Target, a KH domain-containing protein from Eubacteriales: MRDLVDYLVKQIIDEESYEIVMLEDDTNVEIKVFVDKDKIAKLIGKFGRTAKAIRILVKAAAQNSDKHYEVSIEEKK

Starting binder, a 120-residue nanobody: EVQLLESGGGEVQPGGSLRLSCAASGFTFSSSHMSWYRQAPGKQREWVSVILYNGIESYAESVKGRFTISRDNAKNTLYLQMSSLRAEDTAVYYCARFDGSYLSPSSASWGQGTLVTVKP

This is the structural model for those sequences.
């Protein structure tokens, strides 16, 4: 799953501008994309459409999992 | 051998503050992602906060603005500054260490936990 999100994100912004971790607890898997401040709008896209497409693909890829999958796009702090 | 030892838990009134510490040994602390998890009685363990090896921080929505994670690589110590504590924050707090970009409970090294009790 991390590799899928990495593949999608690197089509949109350069690899130096983000870092991805998959964070899990007992019920959730969250794929956190940490993005430089000046690149986050490009990743989110007009009306949030790019971020929504990524989330749809992740949820489709995770349909057989017993955990809830989410994608979080966050500014590097 | 990886060792993680939490401390700083205790009993506190609502609105109070505590600082948790996690003393680490047996691995290269500065190259590890570090995290806090918590488990309330009768509930599943949930993620609280993470600090990556390069200092990037993230927080669960329920603690954002109230908790601050930090690390001191010279002292091999992870911290959690908790403020504006609420009854729902009552739990055993666990320090966790991860090596890769997949931060799973099953692949983590864990401390034994420190109890935080917020009195109603």
């Amino acid at each position: 799953m991390r590799d899928l999100v990495d593949y999608l994100v690197k089509q949109i912004i350069d690899e130096e501008s983000y870092e991805i971790v998959m964070l899990e607890d007992d019920t959730n898997v969250e794929i956190k994309v940490f993005v430089d401040k000046d690149k986050i709008a490009k990743l989110i896209g007009k009306f949030g459409r790019t971020a929504k497409a990524i989330r749809i693909l992740v949820k489709a890829a995770a349909q057989n999992s017993d955990k809830h999958y989410e994608v979080s796009i966050e500014e590097k702090k | 051998e990886v060792q993680l030892l939490e401390s700083g838990g205790g009993e506190v009134q609502p609105g109070g503050s505590l600082r948790l510490s996690c003393a680490a040994s047996g691995f290269t602390f500065s190259s590890s992602h570090m995290s806090w998890y918590r488990q309330a009685p009768g509930k599943q363990r949930e993620w609280v906060s993470v600090i990556l090896y390069n200092g990037i921080e993230s927080y669960a929505e329920s603690v954002k603005g109230r908790f601050t994670i930090s690390r001191d690589n010279a002292k091999n110590t992870l911290y959690l500054q908790m403020s504006s504590l609420r009854a729902e924050d009552t739990a055993v707090y666990y320090c966790a260490r991860f090596d890769g970009s997949y931060l799973s409970p099953s692949s983590a090294s864990w401390g034994q936990g420190t109890l935080v009790t917020v009195k109603p």

The site lay mainly on the target's β-strands, where Val21, Leu23 and Phe34 formed a hydrophobic patch bordered by Arg2, Glu19, Glu24, Lys32 and Glu74. The binder's CDR2 and framework Trp47 covered the patch, while Ser101 and Leu103 of CDR3 paired backbone to backbone with target Met22 and Glu24. Numbering is sequential along each chain and follows no antibody scheme. All structures and outcomes here were computed, not measured.

Each trial modified the template, the best design up to that point. Trial 1 changed isoleucine 56 to phenylalanine and tyrosine 102 to arginine, and gave a large predicted loss. Phe56 kept the packing against target Phe34 and Lys76 and reached Glu19, while Arg102 formed a salt bridge with Glu24. Framework contacts with target Asp25 and Asp26 were lost, suggesting that the binder had shifted.

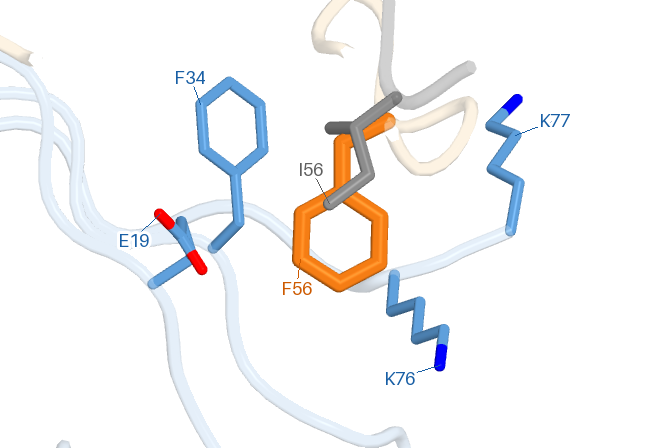
Isoleucine 56 to phenylalanine, with the old side chain gray, the new one orange, and target Glu19, Phe34 and Lys76 blue. In every panel, a dashed line is a polar contact in that particular model; only those that persist from model to model count as bonds in the text.

Trial 2 paired serine 101 to tyrosine with tyrosine 102 to arginine. Predicted binding improved, and this became the template. Tyr101 packed against target Arg2 where serine had hydrogen-bonded, and kept the backbone pairing. Arg102 traded tyrosine's packing and hydrogen bond for a salt bridge with target Glu24, a plausible benefit of complementary charge. That made Phe56 the likelier problem in trial 1.

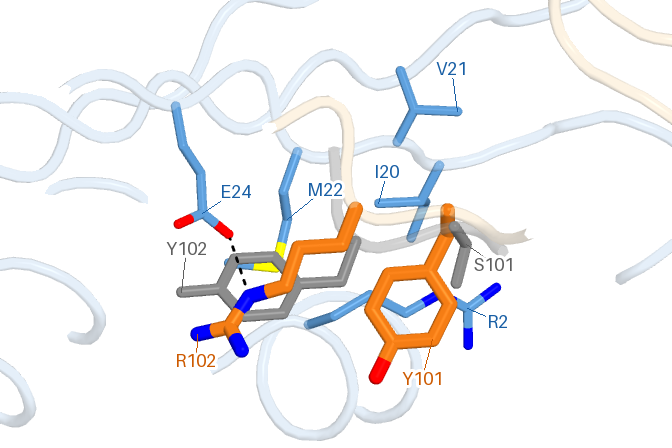
Serine 101 to tyrosine and tyrosine 102 to arginine, beside target Arg2, Met22 and Glu24.

In trial 3, serine 58 to tyrosine and arginine 102 to histidine greatly reduced predicted binding. Tyr58 lay against target Leu23, Lys32 and Phe34 but lacked serine's hydrogen bond to Glu74. His102 offered Glu24 a hydrogen bond in place of the salt bridge. The added packing apparently could not replace those polar interactions.

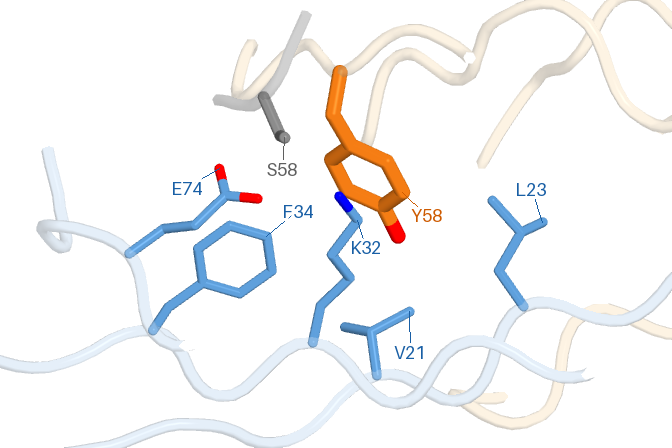
Serine 58 to tyrosine, among target Leu23, Lys32, Phe34 and Glu74.

Trial 4, asparagine 54 to methionine with tyrosine 101 to arginine, brought a large predicted loss. Met54 rested on target Glu19, which asparagine had only grazed. Arg101 preserved the backbone pairing but put a positive charge beside target Arg2, so repulsion probably contributed.

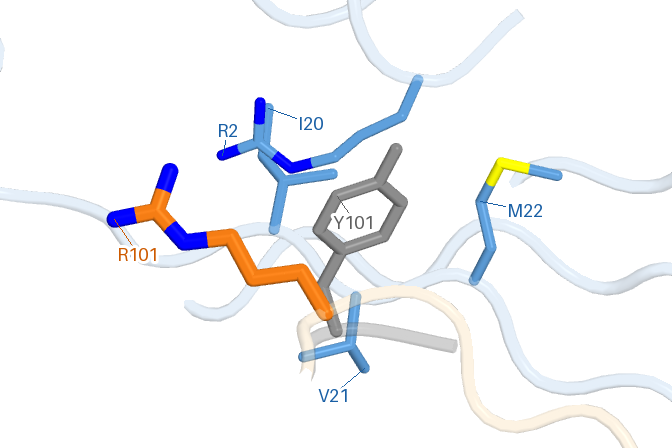
Tyrosine 101 to arginine, near target Arg2 and Met22.

Trial 5 combined isoleucine 56 to arginine, serine 58 to isoleucine and leucine 103 to proline. Predicted binding was sharply reduced, and the binder could not be placed reliably. Leu103 had covered target Val21, Met22 and Leu23 and bonded to that strand's backbone. Proline lacks an amide hydrogen and may have broken the pairing, although both CDR2 substitutions also altered residues touching target Phe34.

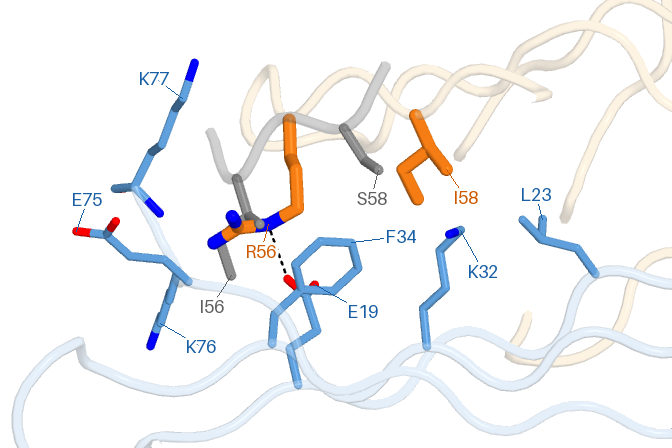
Isoleucine 56 to arginine and serine 58 to isoleucine, with target Lys32, Phe34 and Lys76.

Trial 6 changed tyrosine 53 to phenylalanine, serine 58 to glycine and serine 104 to asparagine, for a large predicted loss. Removing the two CDR2 hydroxyls removed their hydrogen bonds to target Glu19 and Glu74, and packing on Phe34 thinned. New contacts, including a hydrogen bond from Asn104 to target Glu24 and a salt bridge from binder Lys64 to Glu74, evidently did not compensate.

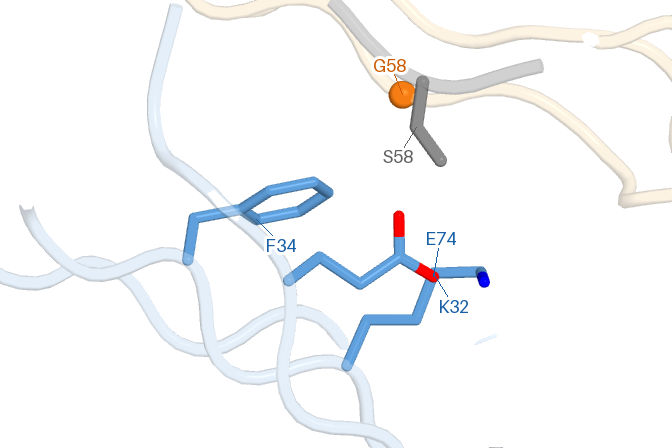
Serine 58 to glycine, beside target Lys32, Phe34 and Glu74.

Trial 7 introduced leucine 52 to lysine, glycine 55 to glutamate and serine 104 to lysine. The predicted loss was large, with no trustworthy model of the complex. Leu52 had sat on target Val21 and Phe34, where burying a charge would probably be costly, but the three substitutions could not be separated.

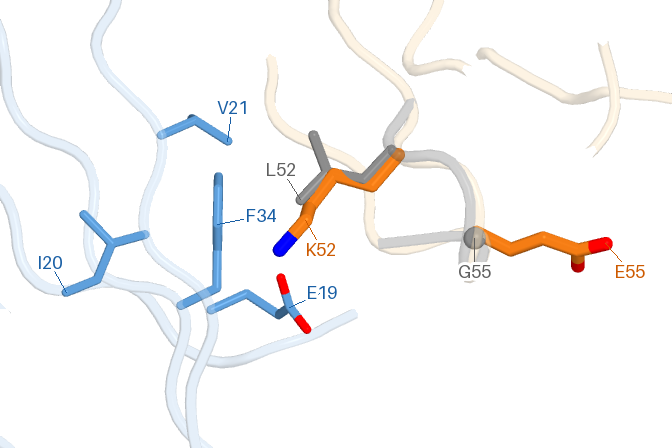
Leucine 52 to lysine and glycine 55 to glutamate, overlaid on the template's pose near target Glu19, Val21 and Phe34.

In trial 8, asparagine 54 to aspartate, arginine 102 to leucine and proline 105 to alanine strongly reduced predicted binding and left the binder's placement uncertain. Judging from the template, Leu102 would forfeit the salt bridge to target Glu24, and Asp54 would bring a like charge toward target Glu19.

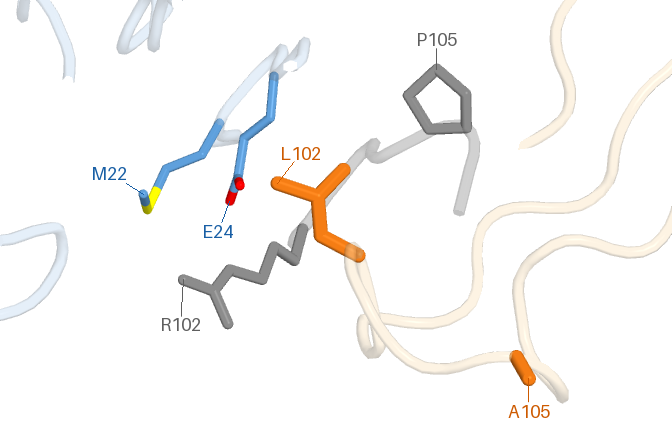
Arginine 102 to leucine and proline 105 to alanine, overlaid on the template's pose near target Met22 and Glu24.

Trial 9 tested serine 58 to arginine with arginine 102 to histidine, and a large predicted loss followed. Arg58 gave up serine's contacts with target Phe34 and Glu74 and approached the positive Lys32. His102 again lacked the salt bridge to target Glu24, so the charge match probably worsened at both positions.

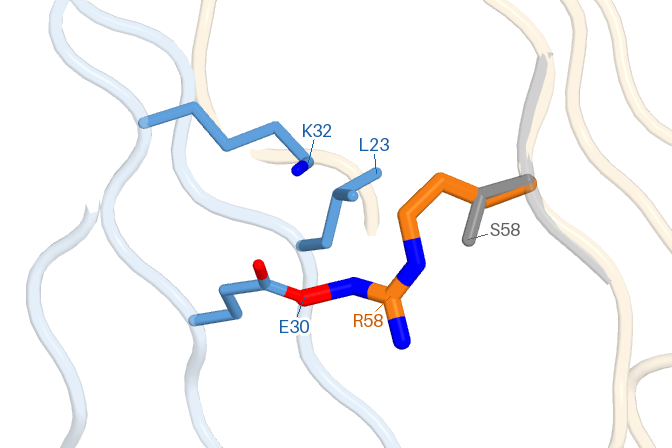
Serine 58 to arginine near target Leu23, Glu30 and Lys32, with the old binder overlaid on the new pose.

Trial 10 changed leucine 52 to isoleucine, tyrosine 53 to phenylalanine and tyrosine 101 to phenylalanine. Predicted binding was greatly reduced. Ile52 still covered target Val21 and Phe34, but Phe53 lost the hydrogen bond to Glu19, and Phe101 no longer packed against Met22. These modest differences did not fully explain so large an effect.

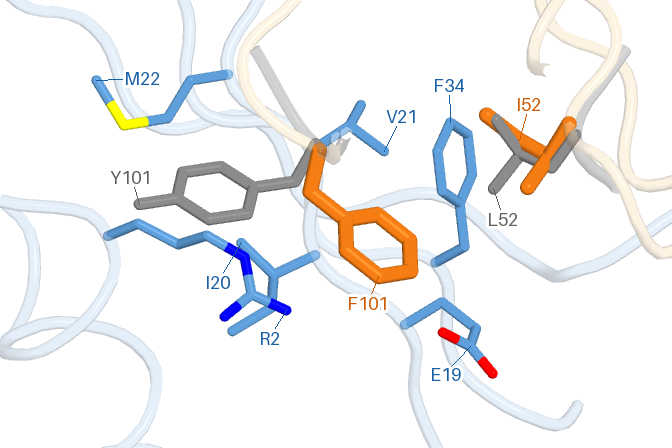
Tyrosine 101 to phenylalanine and leucine 52 to isoleucine, with target Arg2, Val21, Met22 and Phe34.

Trial 11, histidine 33 to tyrosine with asparagine 54 to serine, produced a predicted gain, and both substitutions entered the template. The old residues had only brushed the target. Now Tyr33 in CDR1 packed against target Val21, and Ser54 hydrogen-bonded to target Glu19. Either the larger ring on the hydrophobic patch or the hydroxyl at its acidic border could have helped.

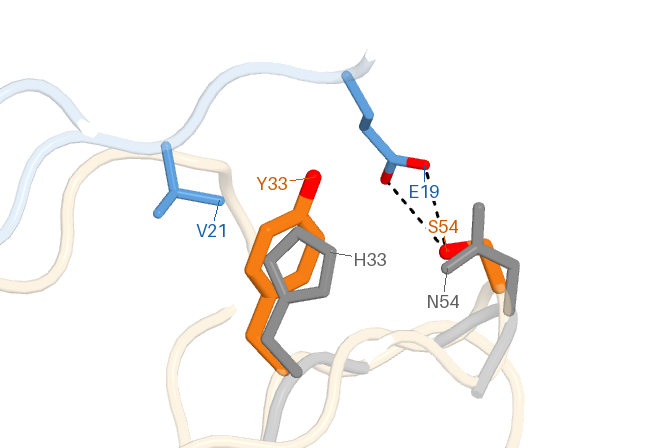
Histidine 33 to tyrosine and asparagine 54 to serine, facing target Glu19 and Val21.

In trial 12, arginine 102 to serine and leucine 103 to proline led to a large predicted loss, without a dependable binding geometry. Serine could not supply the salt bridge to target Glu24, and proline could not donate leucine's backbone hydrogen bond. Together they probably undermined CDR3's hold on the target strand.

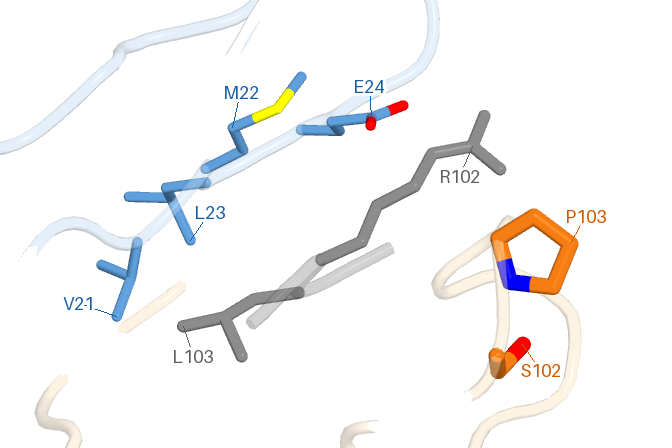
Arginine 102 to serine and leucine 103 to proline, overlaid on the template's pose along target Val21 to Glu24.

Trial 13 combined serine 54 to asparagine, isoleucine 56 to arginine and arginine 102 to tyrosine, and predicted binding was much reduced. Asn54 kept a hydrogen bond to target Glu19. Arg56 stayed on target Phe34 and Lys76 but left Glu19, and Tyr102 replaced the Glu24 salt bridge with a hydrogen bond. Losing that charge pair, or placing a charge on Phe34, may have been responsible.

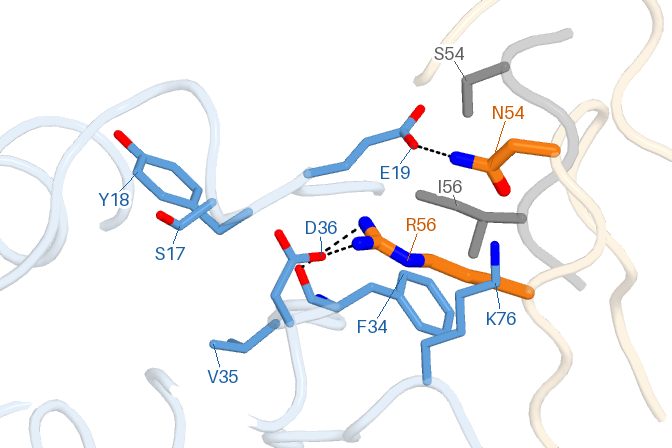
Isoleucine 56 to arginine and serine 54 to asparagine, near target Glu19, Phe34 and Lys76.

Trial 14 changed tyrosine 101 to histidine and proline 105 to glycine, with a large predicted loss. His101 kept the backbone bond to target Met22 but not the packing, and binder Leu103 lost its packing on Val21 and Met22. Position 105 hardly met the target in either form, so any effect of glycine may have come from loosening the loop.

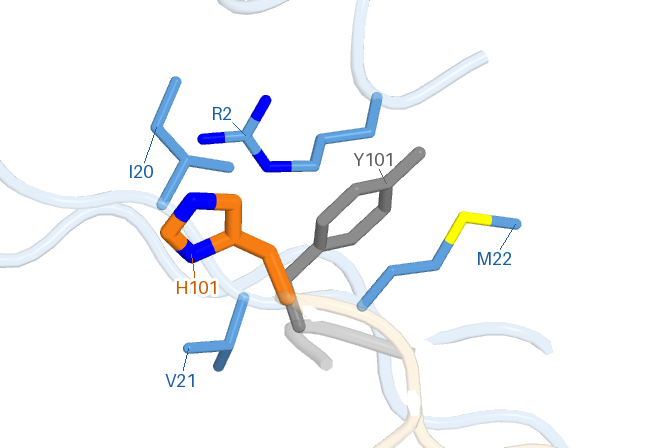
Tyrosine 101 to histidine, beside target Arg2, Val21 and Met22.

Trial 15 introduced tyrosine 53 to arginine, aspartate 99 to serine and tyrosine 101 to serine. Predicted binding improved, and all three were carried forward. The restored Ser101 hydrogen-bonded to target Arg2 and touched Val21, replacing tyrosine's packing on Arg2 and Met22. Positions 53 and 99 made no consistent target contact before or after, so contacts alone did not explain the gain. A more positive binder may have suited the site's glutamates.

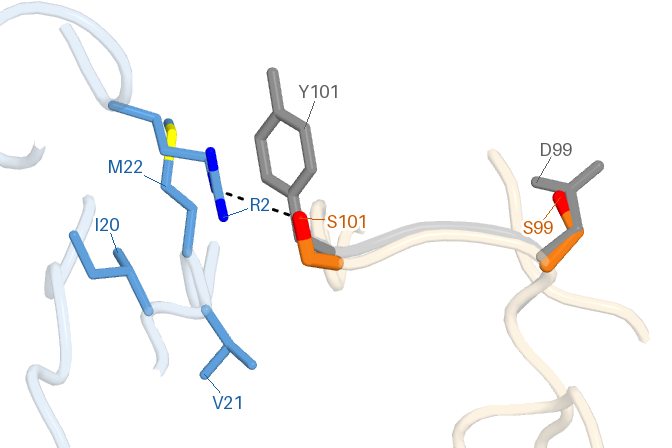
Tyrosine 101 to serine and aspartate 99 to serine, with target Arg2, Val21 and Met22.

In trial 16, glycine 55 to tyrosine, isoleucine 56 to valine and serine 101 to glutamate left predicted binding essentially unchanged, and the template stayed. Glu101 gained a salt bridge with target Arg2, Val56 kept Phe34 and Lys76 but lost Glu19, and Tyr55, like glycine, only skimmed Lys77. The effects may have been small or may have cancelled.

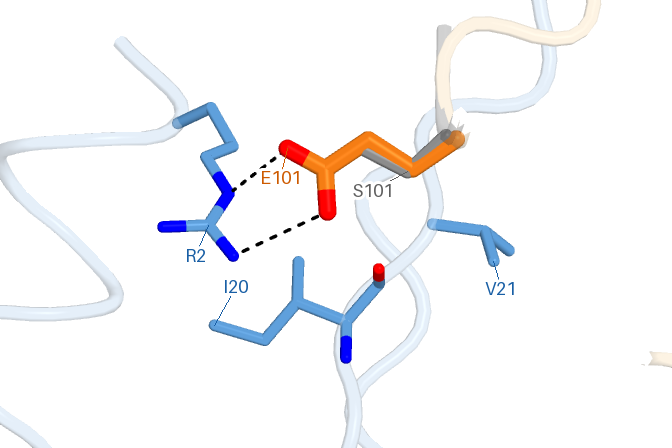
Serine 101 to glutamate, near target Arg2 and Val21.

Trial 17 paired leucine 52 to glycine with serine 101 to leucine, and the result was a large predicted loss. Gly52 had no side chain to cover target Glu19, Val21 and Phe34, and Leu101 retained only the backbone bond to Met22. Uncovering the patch probably mattered, and new contacts, including a salt bridge from binder Arg53 to Glu19, did not offset the losses.

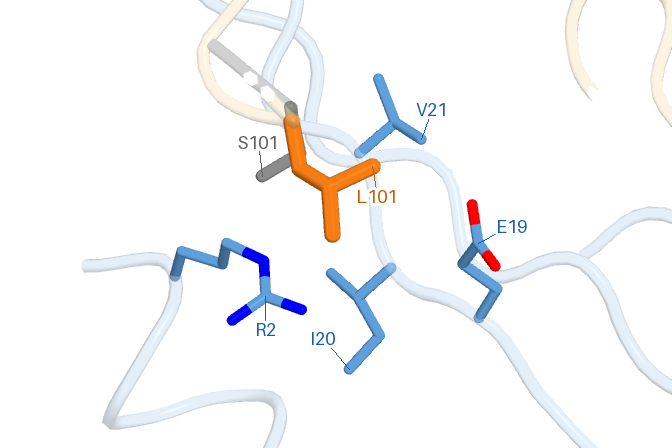
Serine 101 to leucine, near target Arg2, Glu19 and Val21.

The best design overall came from trial 15: EVQLLESGGGEVQPGGSLRLSCAASGFTFSSSYMSWYRQAPGKQREWVSVILRSGIESYAESVKGRFTISRDNAKNTLYLQMSSLRAEDTAVYYCARFSGSRLSPSSASWGQGTLVTVKP

It differed from the start by histidine 33 to tyrosine, tyrosine 53 to arginine, asparagine 54 to serine, aspartate 99 to serine and tyrosine 102 to arginine. Its predicted binding was greatly improved over the starting nanobody, and its interface was modelled with confidence.

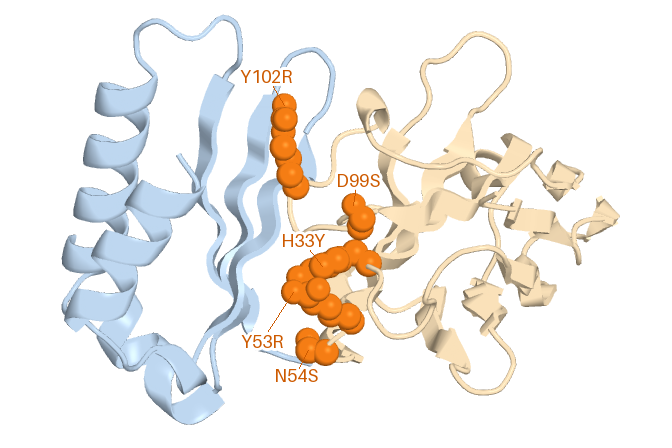
The final complex, with the target pale blue, the binder pale orange, and side chains that differ from the start as orange spheres.

Because substitutions always came in groups, the preferences at single positions remained inferences. The predictions favored a CDR3 paired with the backbone of target Met22 and Glu24, with leucine at 103 for packing and arginine at 102 for the charge of Glu24. Position 101, facing target Arg2, accommodated serine, tyrosine or glutamate. Over the Val21, Leu23 and Phe34 patch, they favored aromatic and aliphatic side chains: binder Tyr33, Trp47, Leu52 and Ile56. At its border, the small hydroxyl side chains of Ser54 and Ser58 suited target Glu19 and Glu74.

The predictions disfavored designs with proline at 103, a charged or absent side chain at 52, phenylalanine or arginine at 56, any tested replacement of Ser58, or a positive charge next to target Arg2 or Lys32.